# An antibody Fv against ribosomal protein eL18

The site on large ribosomal subunit protein eL18 from *Sulfolobus acidocaldarius* poses a problem of mixed chemistry. Lysines and arginines lie among acidic side chains, exposed loop backbone and a few nonpolar groups, and a binder must accommodate them all on one surface.

Target sequence: MSRGSTNIMLRKLITSLKKQDKAIWVRVAEELEAPRRKRAYINIYKINRYSKANDIIVVPGKVLGVGNLDHPVTVVALSFSKPAKEKILRSGGKVMSLYKAIQELNDFKGKTVRLMKQ

Starting Fv: VH: EVQLLESGGGLVQPGGSLRLSCAASGFTSMTLTTSWVRQAPGKGLEWVSSIYGKKGDIYYADSVKGRFTISRDNSKNTLYLQMNSLRAEDTAVYYCAREYRNEERGGAVEVVWGQGTTVTVSS VL: QAVLTQPASLSASPGASASLTCTLRSGINVGNEWIYWYQQKPGSPPQYLLRYYSDSSKQQGSGVPSRFSGSKDASANAGILLISGLQSEDEADYYCMIRHGNSWVFGGGTKLTVL

Here is the predicted structure of the unmutated complex.
């Protein structure tokens, strides 16, 4: 997959997120516009520390696998390391890429969604 | 062997109170969720309340909010359900259930149930 | 509208297979849900059978025979419990469950009869 194809998909995602009525999705779009070196990189231990059971957490970047998770969380992110995905699922949580989430935004209506970037 | 044992059920009049206990033994793995689930005579399973993780986030079914209080004592490995303002529709067998990671099976998630304790709310 | 719908009863012959369905309400996508399955025999507590998210993310309960398996039918928006090689001891009530919001939500249960 070329860099051009990846950039095009990310730009379409950002454009779609900016069209949303809810501020959290617009904020996600703004975070994704930042240079790659400034994007969020969030480890499992931070998700565990700062989330409640059954929270929906949006990471405008990549989720990494350091730490343990002791409660179910739905995590939406640009990407996941393999260990991160495994730990989230093993704890009864759910994983979703932002590319899939934009196609299913109605599933998030009426739900509390929290942005985690650091 | 992982076991859960409920106690504290009985016959009570409407408006009365009962406190259920669920003693856990044999657990050496990470607990994800501990829950109360009830089953009215001849009916299906109905979730009552849950506690999650070390932080202990607590949730209740709408039918019991304000009347029931779930709690736990980690030093005794025991879950409690304080039931106040009991109604006839609270008549059921009350089970505790625990979802946990079984490290002896590579962290596989298991759910274990107790034998249940019967609560009858009747004049 | 019920969150989970199960047929009330199902009959199958010994040695055959039974396919038990758990249909999710419109607005809940089965592809995004962990589906838990429990067996309950008369006079006994429920027993955990398995949970299924995907072929790469699933767990069988300890001591549960491999003839019990989970899957999903996306076109029907349903979780599936398949029991192959049916035996008389498989006659029981079967419940599905999902975590919906902060709640555990059970289906109404299916009574499986092995004739």
């Amino acid at each position: 997959m070329s860099r051009g194809s990846t950039n095009i998909m990310l730009r379409k995602l950002i454009t779609s997120l900016k069209k949303q009525d809810k501020a959290i999705w617009v904020r996600v779009a703004e975070e994704l516009e930042a240079p790659r070196r400034k994007r969020a990189y969030i480890n499992i231990y931070k998700i565990n520390r700062y989330s409640k059971a059954n929270d929906i957490i949006v990471v405008p970047g990549k989720v990494l696998g350091v730490g343990n998770l002791d409660h179910p969380v739905t995590v939406v992110a640009l990407s996941f390391s393999k260990p991160a995905k495994e730990k989230i699922l093993r704890s009864g949580g759910k994983v979703m890429s932002l590319y899939k989430a934009i196609q299913e935004l109605n599933d998030f209506k009426g739900k509390t969604v929290r942005l985690m970037k650091q | 062997e992982v076991q859960l044992l409920e106690s504290g059920g009985g016959l009570v009049q409407p408006g009365g109170s009962l406190r259920l206990s669920c003693a856990a033994s044999g657990f050496t793995s990470m607990t994800l969720t501990t829950s109360w689930v009830r089953q009215a005579p001849g009916k299906g399973l109905e979730w009552v309340s849950s506690i999650y993780g070390k932080k202990g986030d607590i949730y209740y079914a709408d039918s019991v909010k304000g009347r029931f209080t779930i709690s736990r004592d980690n030093s005794k490995n025991t879950l409690y359900l304080q039931m106040n303002s009991l109604r006839a529709e609270d008549t059921a067998v009350y089970y505790c259930a625990r979802e946990y990671r079984n490290e002896e099976r590579g962290g596989a998630v298991e759910v274990v149930w107790g034998q249940g304790t019967t609560v009858t709310v009747s004049s | 509208q019920a969150v989970l719908t199960q047929p009330a009863s199902l009959s199958a012959s010994p040695g055959a297979s039974a396919s038990l369905t758990c249909t999710l309400r419109s607005g809940i996508n089965v592809g995004n849900e962990w589906i838990y399955w429990y067996q309950q025999k008369p006079g006994s507590p429920p027993q955990y059978l398995l949970r299924y998210y995907s072929d790469s993310s699933k767990q069988q309960g300890s001591g549960v025979p491999s003839r019990f398996s989970g899957s999903k039918d996306a076109s029907a928006n349903a979780g599936i419990l398949l029991i192959s090689g049916l035996q008389s001891e498989d006659e029981a009530d079967y419940y599905c469950m999902i975590r919906h919001g902060n709640s555990w939500v059970f289906g109404g249960g299916t009574k499986l009869t092995v004739l």

All structures and binding effects described here are computed, not measured. HC and LC mark the binder's heavy and light chains, and residues are numbered sequentially along each chain rather than by an antibody scheme. Each mutant is made from, and compared with, the best design so far, called the template.

## The CDR3 loops and CDR-H2

The HC Arg101Met mutant is predicted to bind more strongly than the template. The original CDR-H3 arginine lies against target Arg90, bringing two positive charges together. Methionine keeps that packing and also touches target Ser91, although LC Asn32 loses a hydrogen bond to target Lys100. Relief of charge repulsion is the likely benefit, and the mutation is carried forward.

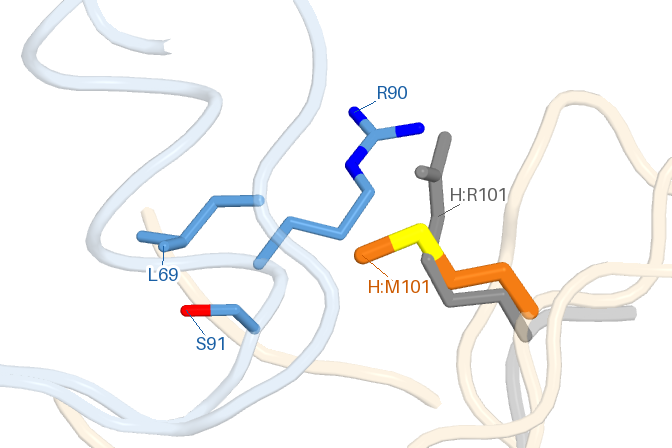
HC Arg101Met beside target Leu69, Arg90 and Ser91, with the old side chain gray, the new one orange and target residues blue. Only one of the repeated predictions is pictured each time, with dashes for its possible hydrogen bonds; the description keeps to bonds found in a majority of the models.

The predicted consequence of LC Asn102Thr is preserved binding. This CDR-L3 position trades a hydrogen bond to target Asn54 for packing against Ala53 and Asn54. HC Asp57 and HC Tyr59 lose their bonds to the target Ala53 backbone, perhaps offset by new packing elsewhere. The template stays.

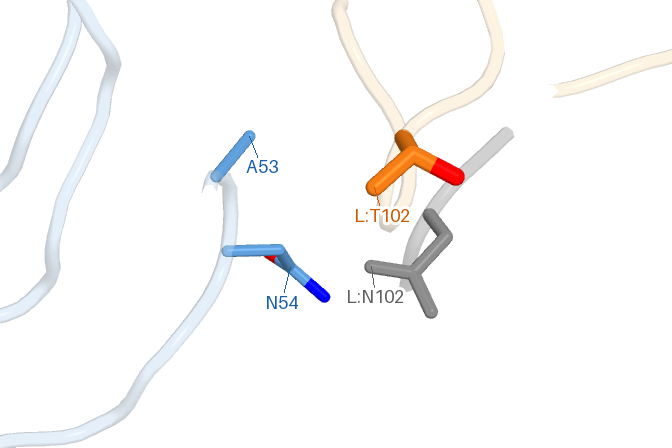
LC Asn102Thr beside target Ala53 and Asn54.

Between the template and the HC Asp57Gln, HC Gly106Gln double mutant, the better predicted binder is the template. In CDR-H2, glutamine still rests against target Lys52 but replaces the bond to the Ala53 backbone with packing. HC position 106 only grazes target Arg90 in either form. The LC also loses hydrogen bonds to target Gly93, Lys94 and Glu104 while gaining one to Lys100. Neither mutation can be singled out.

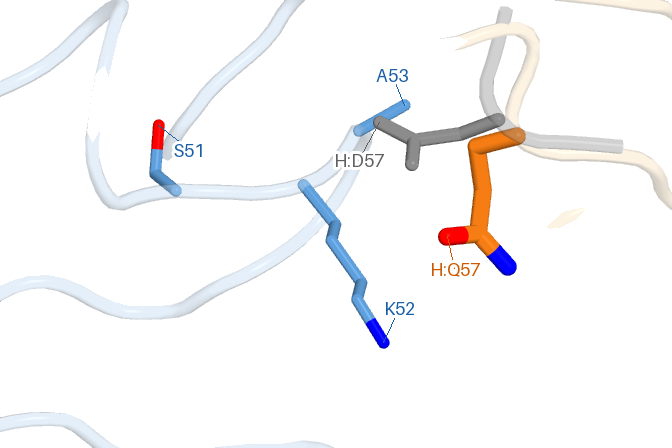
HC Asp57Gln beside target Ser51, Lys52 and Ala53.

LC His100Asp is dropped, as it is modelled to bind less well. Neither residue at this CDR-L3 position holds a steady target contact. The effect may be indirect, since HC packing against target Arg90 and Ser91 thins and LC Asn32 loses its bond to target Glu104.

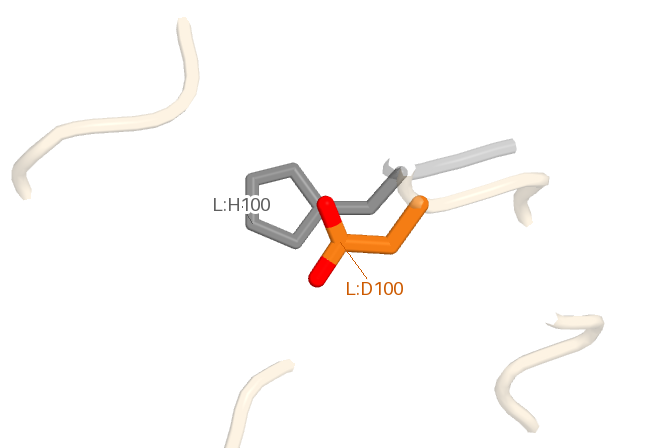
LC His100Asp, with no target residue close enough to draw.

## CDR-H1 and the surroundings of target Arg90

Predicted binding after HC Met30Arg with HC Thr34Met is slightly improved. In CDR-H1, Met30 lies against target Asp70, whereas arginine packs against and hydrogen-bonds to target Asn68. HC position 34 has no stable contact before or after. The new polar contact may help, but its effect is not isolated, and both mutations enter the template.

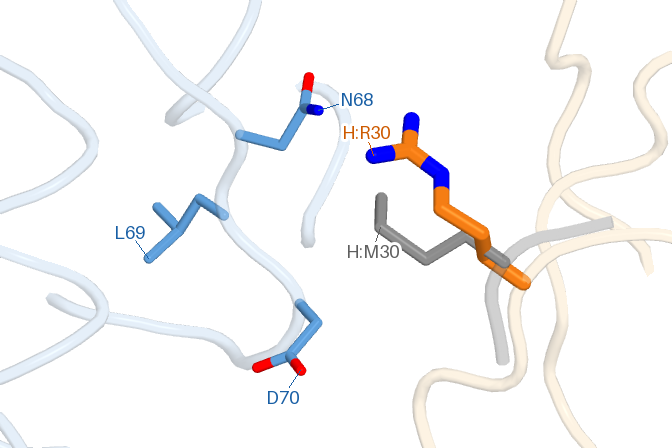
HC Met30Arg beside target Asn68, Leu69 and Asp70.

HC Val111Ile with LC Gly31Asp reads as neutral for predicted binding. These CDR-H3 and CDR-L1 positions do not engage the target in either form. Elsewhere, LC Arg99 gains a bond to the target Gly92 backbone while CDR-H1 loses some packing. Neither mutation is kept.

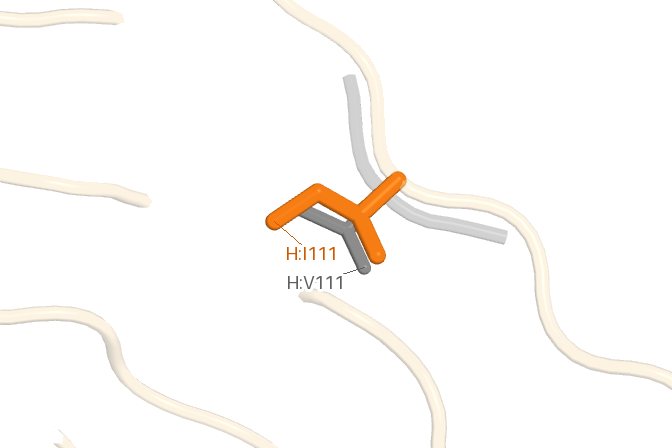
HC Val111Ile, with no target residue in drawing range.

The mutant combining HC Gly107Asn and LC Asn102Thr is predicted to be probably weaker than the template. HC Asn107 retains glycine's backbone hydrogen bond to target Arg90 and adds packing, but neighboring HC Gly106 loses its own bond to that residue. LC Thr102 gives up the bond to target Asn54 and only brushes it. The lost bonds may outweigh the added packing, and the template stands.

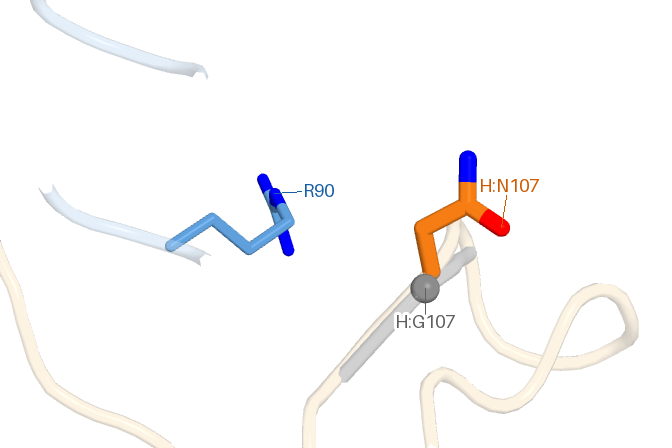
HC Gly107Asn beside target Arg90.

The computed consequence of HC Glu104Asp is probably weakened binding, so it is not adopted. Neither acid contacts the target steadily. Shortening the side chain may shift CDR-H3, consistent with loss of the bond between HC Gly106 and target Arg90.

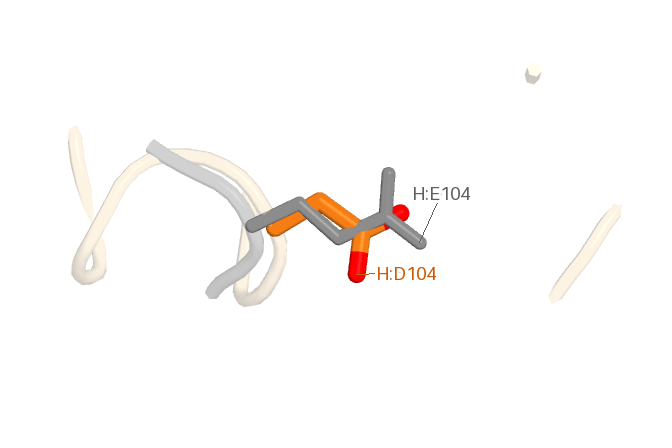
HC Glu104Asp, with no target residue near enough to show.

Between the template and the HC Arg30Met, HC Met101Arg double reversion, the prediction favors the template by a wide margin. HC Met30 packs against target Asn68 and Asp70 without arginine's hydrogen bond. HC Arg101 replaces methionine's packing on target Arg90 with a nearby like charge. Given the earlier single mutation at this position, repulsion plausibly explains much of the loss.

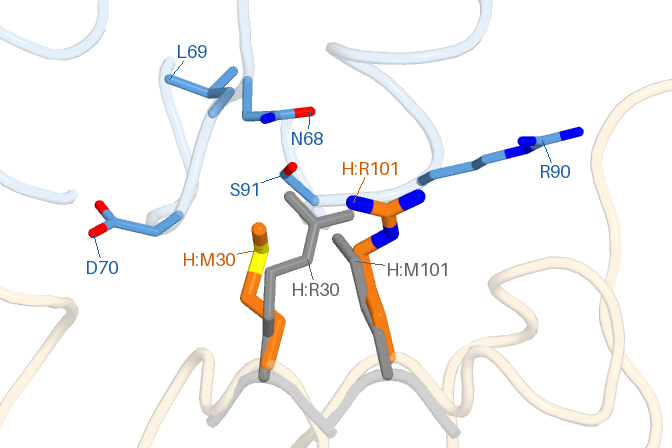
HC Arg30Met and HC Met101Arg beside target Asn68, Leu69, Asp70, Arg90 and Ser91.

## CDR-H2 and CDR-H3, facing target Ala53, Asp70 and Arg90

HC Asp57Asn with HC Met101Arg is dropped, with far weaker predicted binding. In the template, HC Asp57 contacts target Lys52 and Ala53, and HC Met101 lies against target Arg90. The mutant cannot be placed reliably on the target, so its contacts offer no explanation. The restored positive charge is a suspect on earlier evidence.

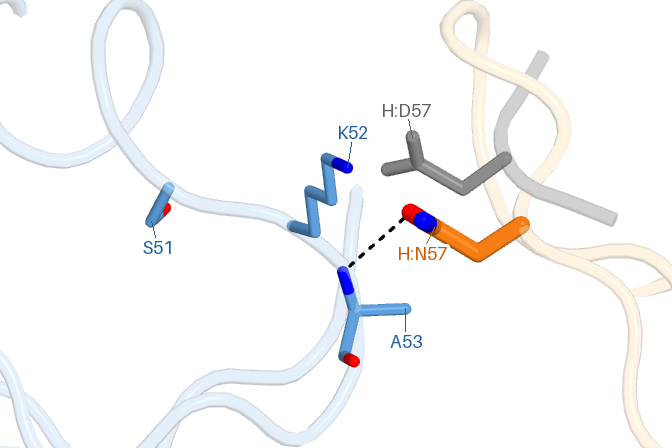
HC Asp57Asn with target Ser51, Lys52 and Ala53.

Modelled binding after HC Lys54Asn is reduced. Asparagine keeps this CDR-H2 position's backbone bond to target Asp70 and adds a side-chain bond, while LC Asn32 loses its bond to target Glu104. Lysine's charge may suit the acidic Asp70 better than a neutral donor does, although no salt bridge is seen. The template keeps lysine.

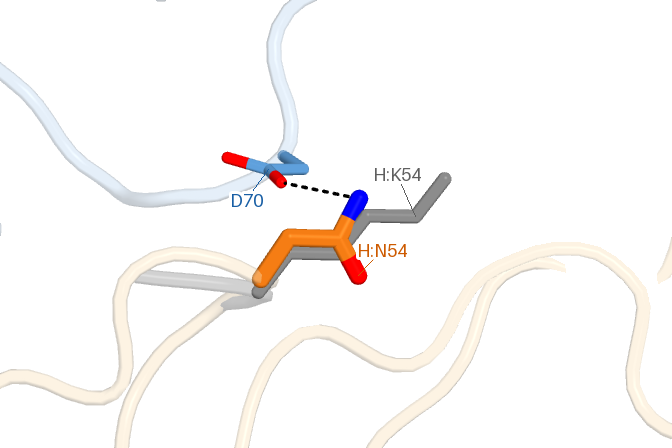
HC Lys54Asn beside target Asp70.

HC Ala108Thr with LC Gly101Asn amounts to a loss for predicted binding. The small original residues lightly touch target Arg90 and Asn54, respectively, and their larger replacements hold no steady contact. HC Gly106 and HC Val109 also let go of target Arg90, suggesting that added bulk disturbs the loops. The pair is discarded.

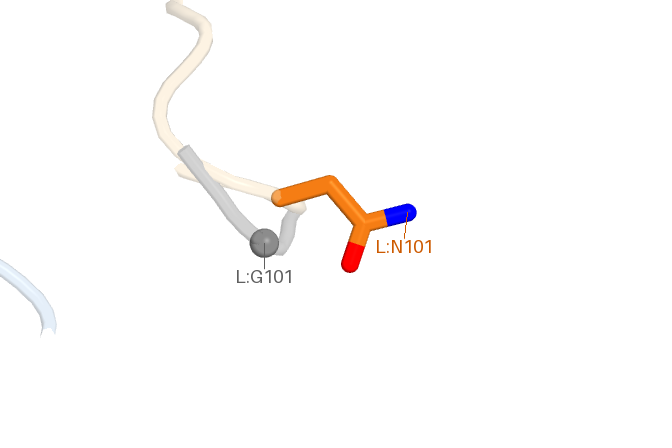
LC Gly101Asn, with no target residue close enough to draw.

The mutant carrying HC Met101Arg and HC Gly107Asn is predicted to bind far more weakly than the template. Arginine packs against target Arg90, as methionine does, and adds hydrogen bonds to target Ser91 and the Leu69 backbone. However, it again pairs like charges, and HC positions 106 and 107 both lose their backbone bonds to Arg90. The new bonds apparently cannot compensate, and the template is retained.

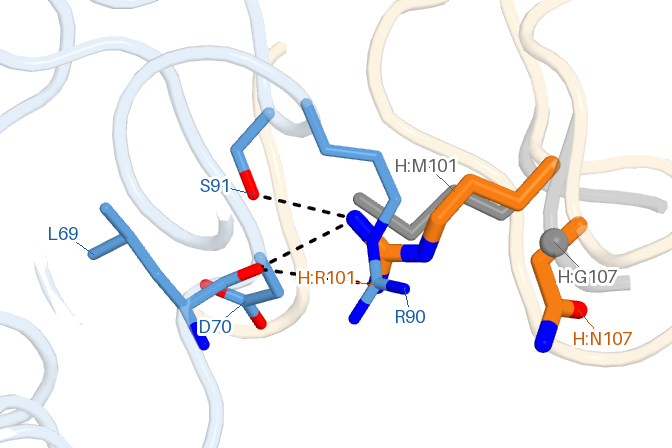
HC Met101Arg and HC Gly107Asn beside target Leu69, Asp70, Arg90 and Ser91.

The expected consequence of HC Lys54Tyr with HC Asp57Glu is greatly weakened binding. Glutamate preserves aspartate's contacts with target Lys52 and Ala53, whereas tyrosine loses the backbone bond to target Asp70 and scarcely reaches it. This points toward HC position 54 without isolating it. Neither mutation is kept.

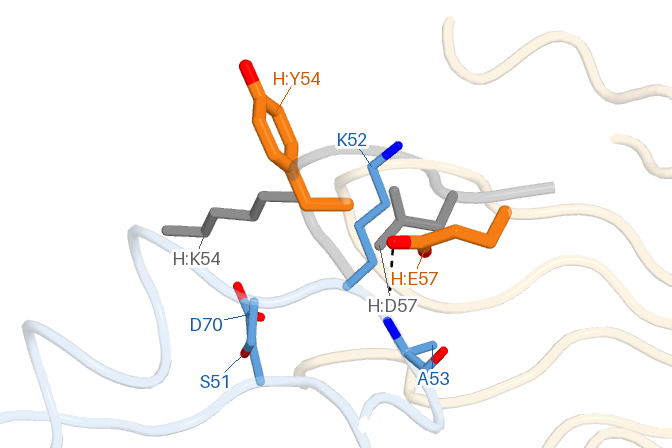
HC Asp57Glu and HC Lys54Tyr beside target Ser51, Lys52, Ala53 and Asp70.

## CDR-L1 and the edges of the interface

Between the template and the HC Gly107Asn, LC Asn32Asp mutant, neither is the better predicted binder. LC Asn32 hydrogen-bonds to target Glu104. Aspartate instead forms a salt bridge with target Lys100 and a backbone bond to Lys94, but sits near the target's acidic Glu104 and Asp107. HC Asn107 keeps its backbone bond and adds packing on target Arg90, while HC Gly106 and HC Val109 lose their contacts there. Gains and costs may cancel, and the template stays.

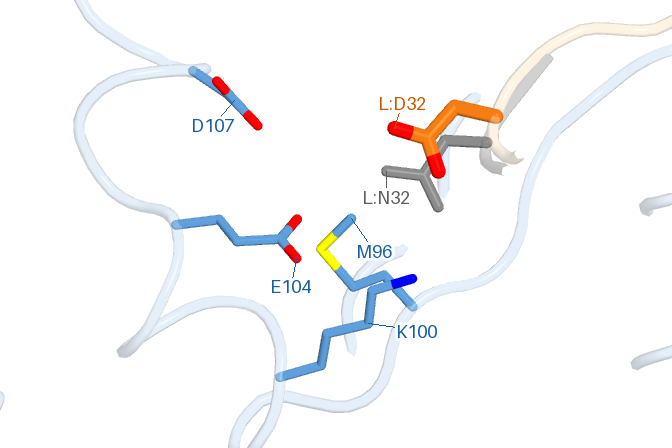
LC Asn32Asp beside target Met96, Lys100, Glu104 and Asp107.

HC Thr33Ser with LC Trp104Glu is kept as the new template, with slightly better predicted binding. Neither the CDR-H1 nor the CDR-L3 position contacts the target steadily, before or after. The only contact change is a lost bond from LC Trp34 to the target Leu89 backbone, which does not explain the gain.

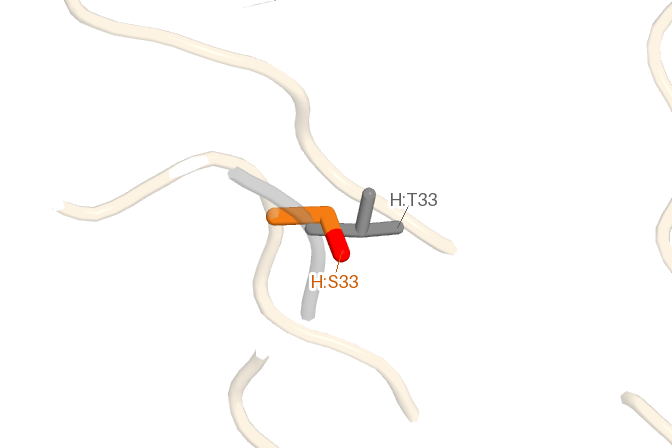
HC Thr33Ser, with no target residue in drawing range.

Predicted binding after HC Asp57Ile is essentially unchanged. Isoleucine still lies against target Lys52 but loses the bond to the Ala53 backbone. Nearby HC Lys55 gains contacts with target Asn48 and Arg49, while HC Gly107 loses its bond to target Arg90. Neither aspartate's charge nor its hydrogen bond appears essential, but the mutation is not adopted.

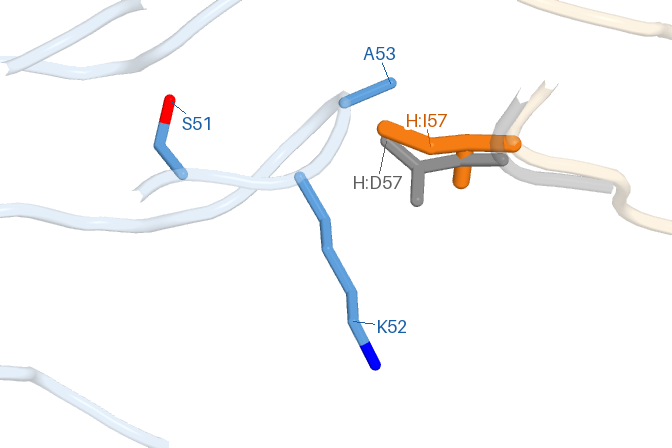
HC Asp57Ile beside target Ser51, Lys52 and Ala53.

## The whole interface

The best design carries HC Met30Arg, HC Thr33Ser, HC Thr34Met, HC Arg101Met and LC Trp104Glu. It is predicted to bind far better than the starting Fv, and its interface is modelled with confidence.

Final Fv: VH: EVQLLESGGGLVQPGGSLRLSCAASGFTSRTLSMSWVRQAPGKGLEWVSSIYGKKGDIYYADSVKGRFTISRDNSKNTLYLQMNSLRAEDTAVYYCAREYMNEERGGAVEVVWGQGTTVTVSS VL: QAVLTQPASLSASPGASASLTCTLRSGINVGNEWIYWYQQKPGSPPQYLLRYYSDSSKQQGSGVPSRFSGSKDASANAGILLISGLQSEDEADYYCMIRHGNSEVFGGGTKLTVL

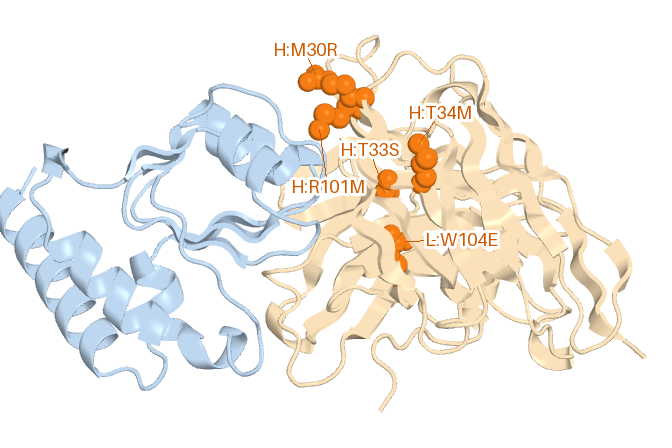
The final complex, with the target pale blue, the binder pale orange and side chains that differ from the start as orange spheres.

The predictions chiefly favor an uncharged packing side chain, here methionine, at HC position 101 beside target Arg90 and Ser91. Arg90 is further held by the backbones of HC Gly106 and HC Gly107 and by HC Val109. Along the target's Asn68 to Asp70 loop, they favor lysine at HC position 54 and, less certainly, arginine at HC position 30.

Other contacts persist but are untested by mutation. LC Trp34 and LC Tyr53 pack against target Leu89, LC Glu33 pairs with target Lys94, and HC Tyr52, HC Lys55 and HC Tyr59 engage the target's Arg49 to Ala53 stretch. HC position 57 tolerates isoleucine and LC position 102 tolerates threonine, both without gain.

The predictions most consistently disfavor arginine at HC position 101. They also argue against replacing HC Lys54, placing aspartate at LC position 100 and, more tentatively, enlarging the small residues of CDR-H3. At this site, an added hydrogen bond does not by itself improve predicted binding, and compatible charge appears to matter more.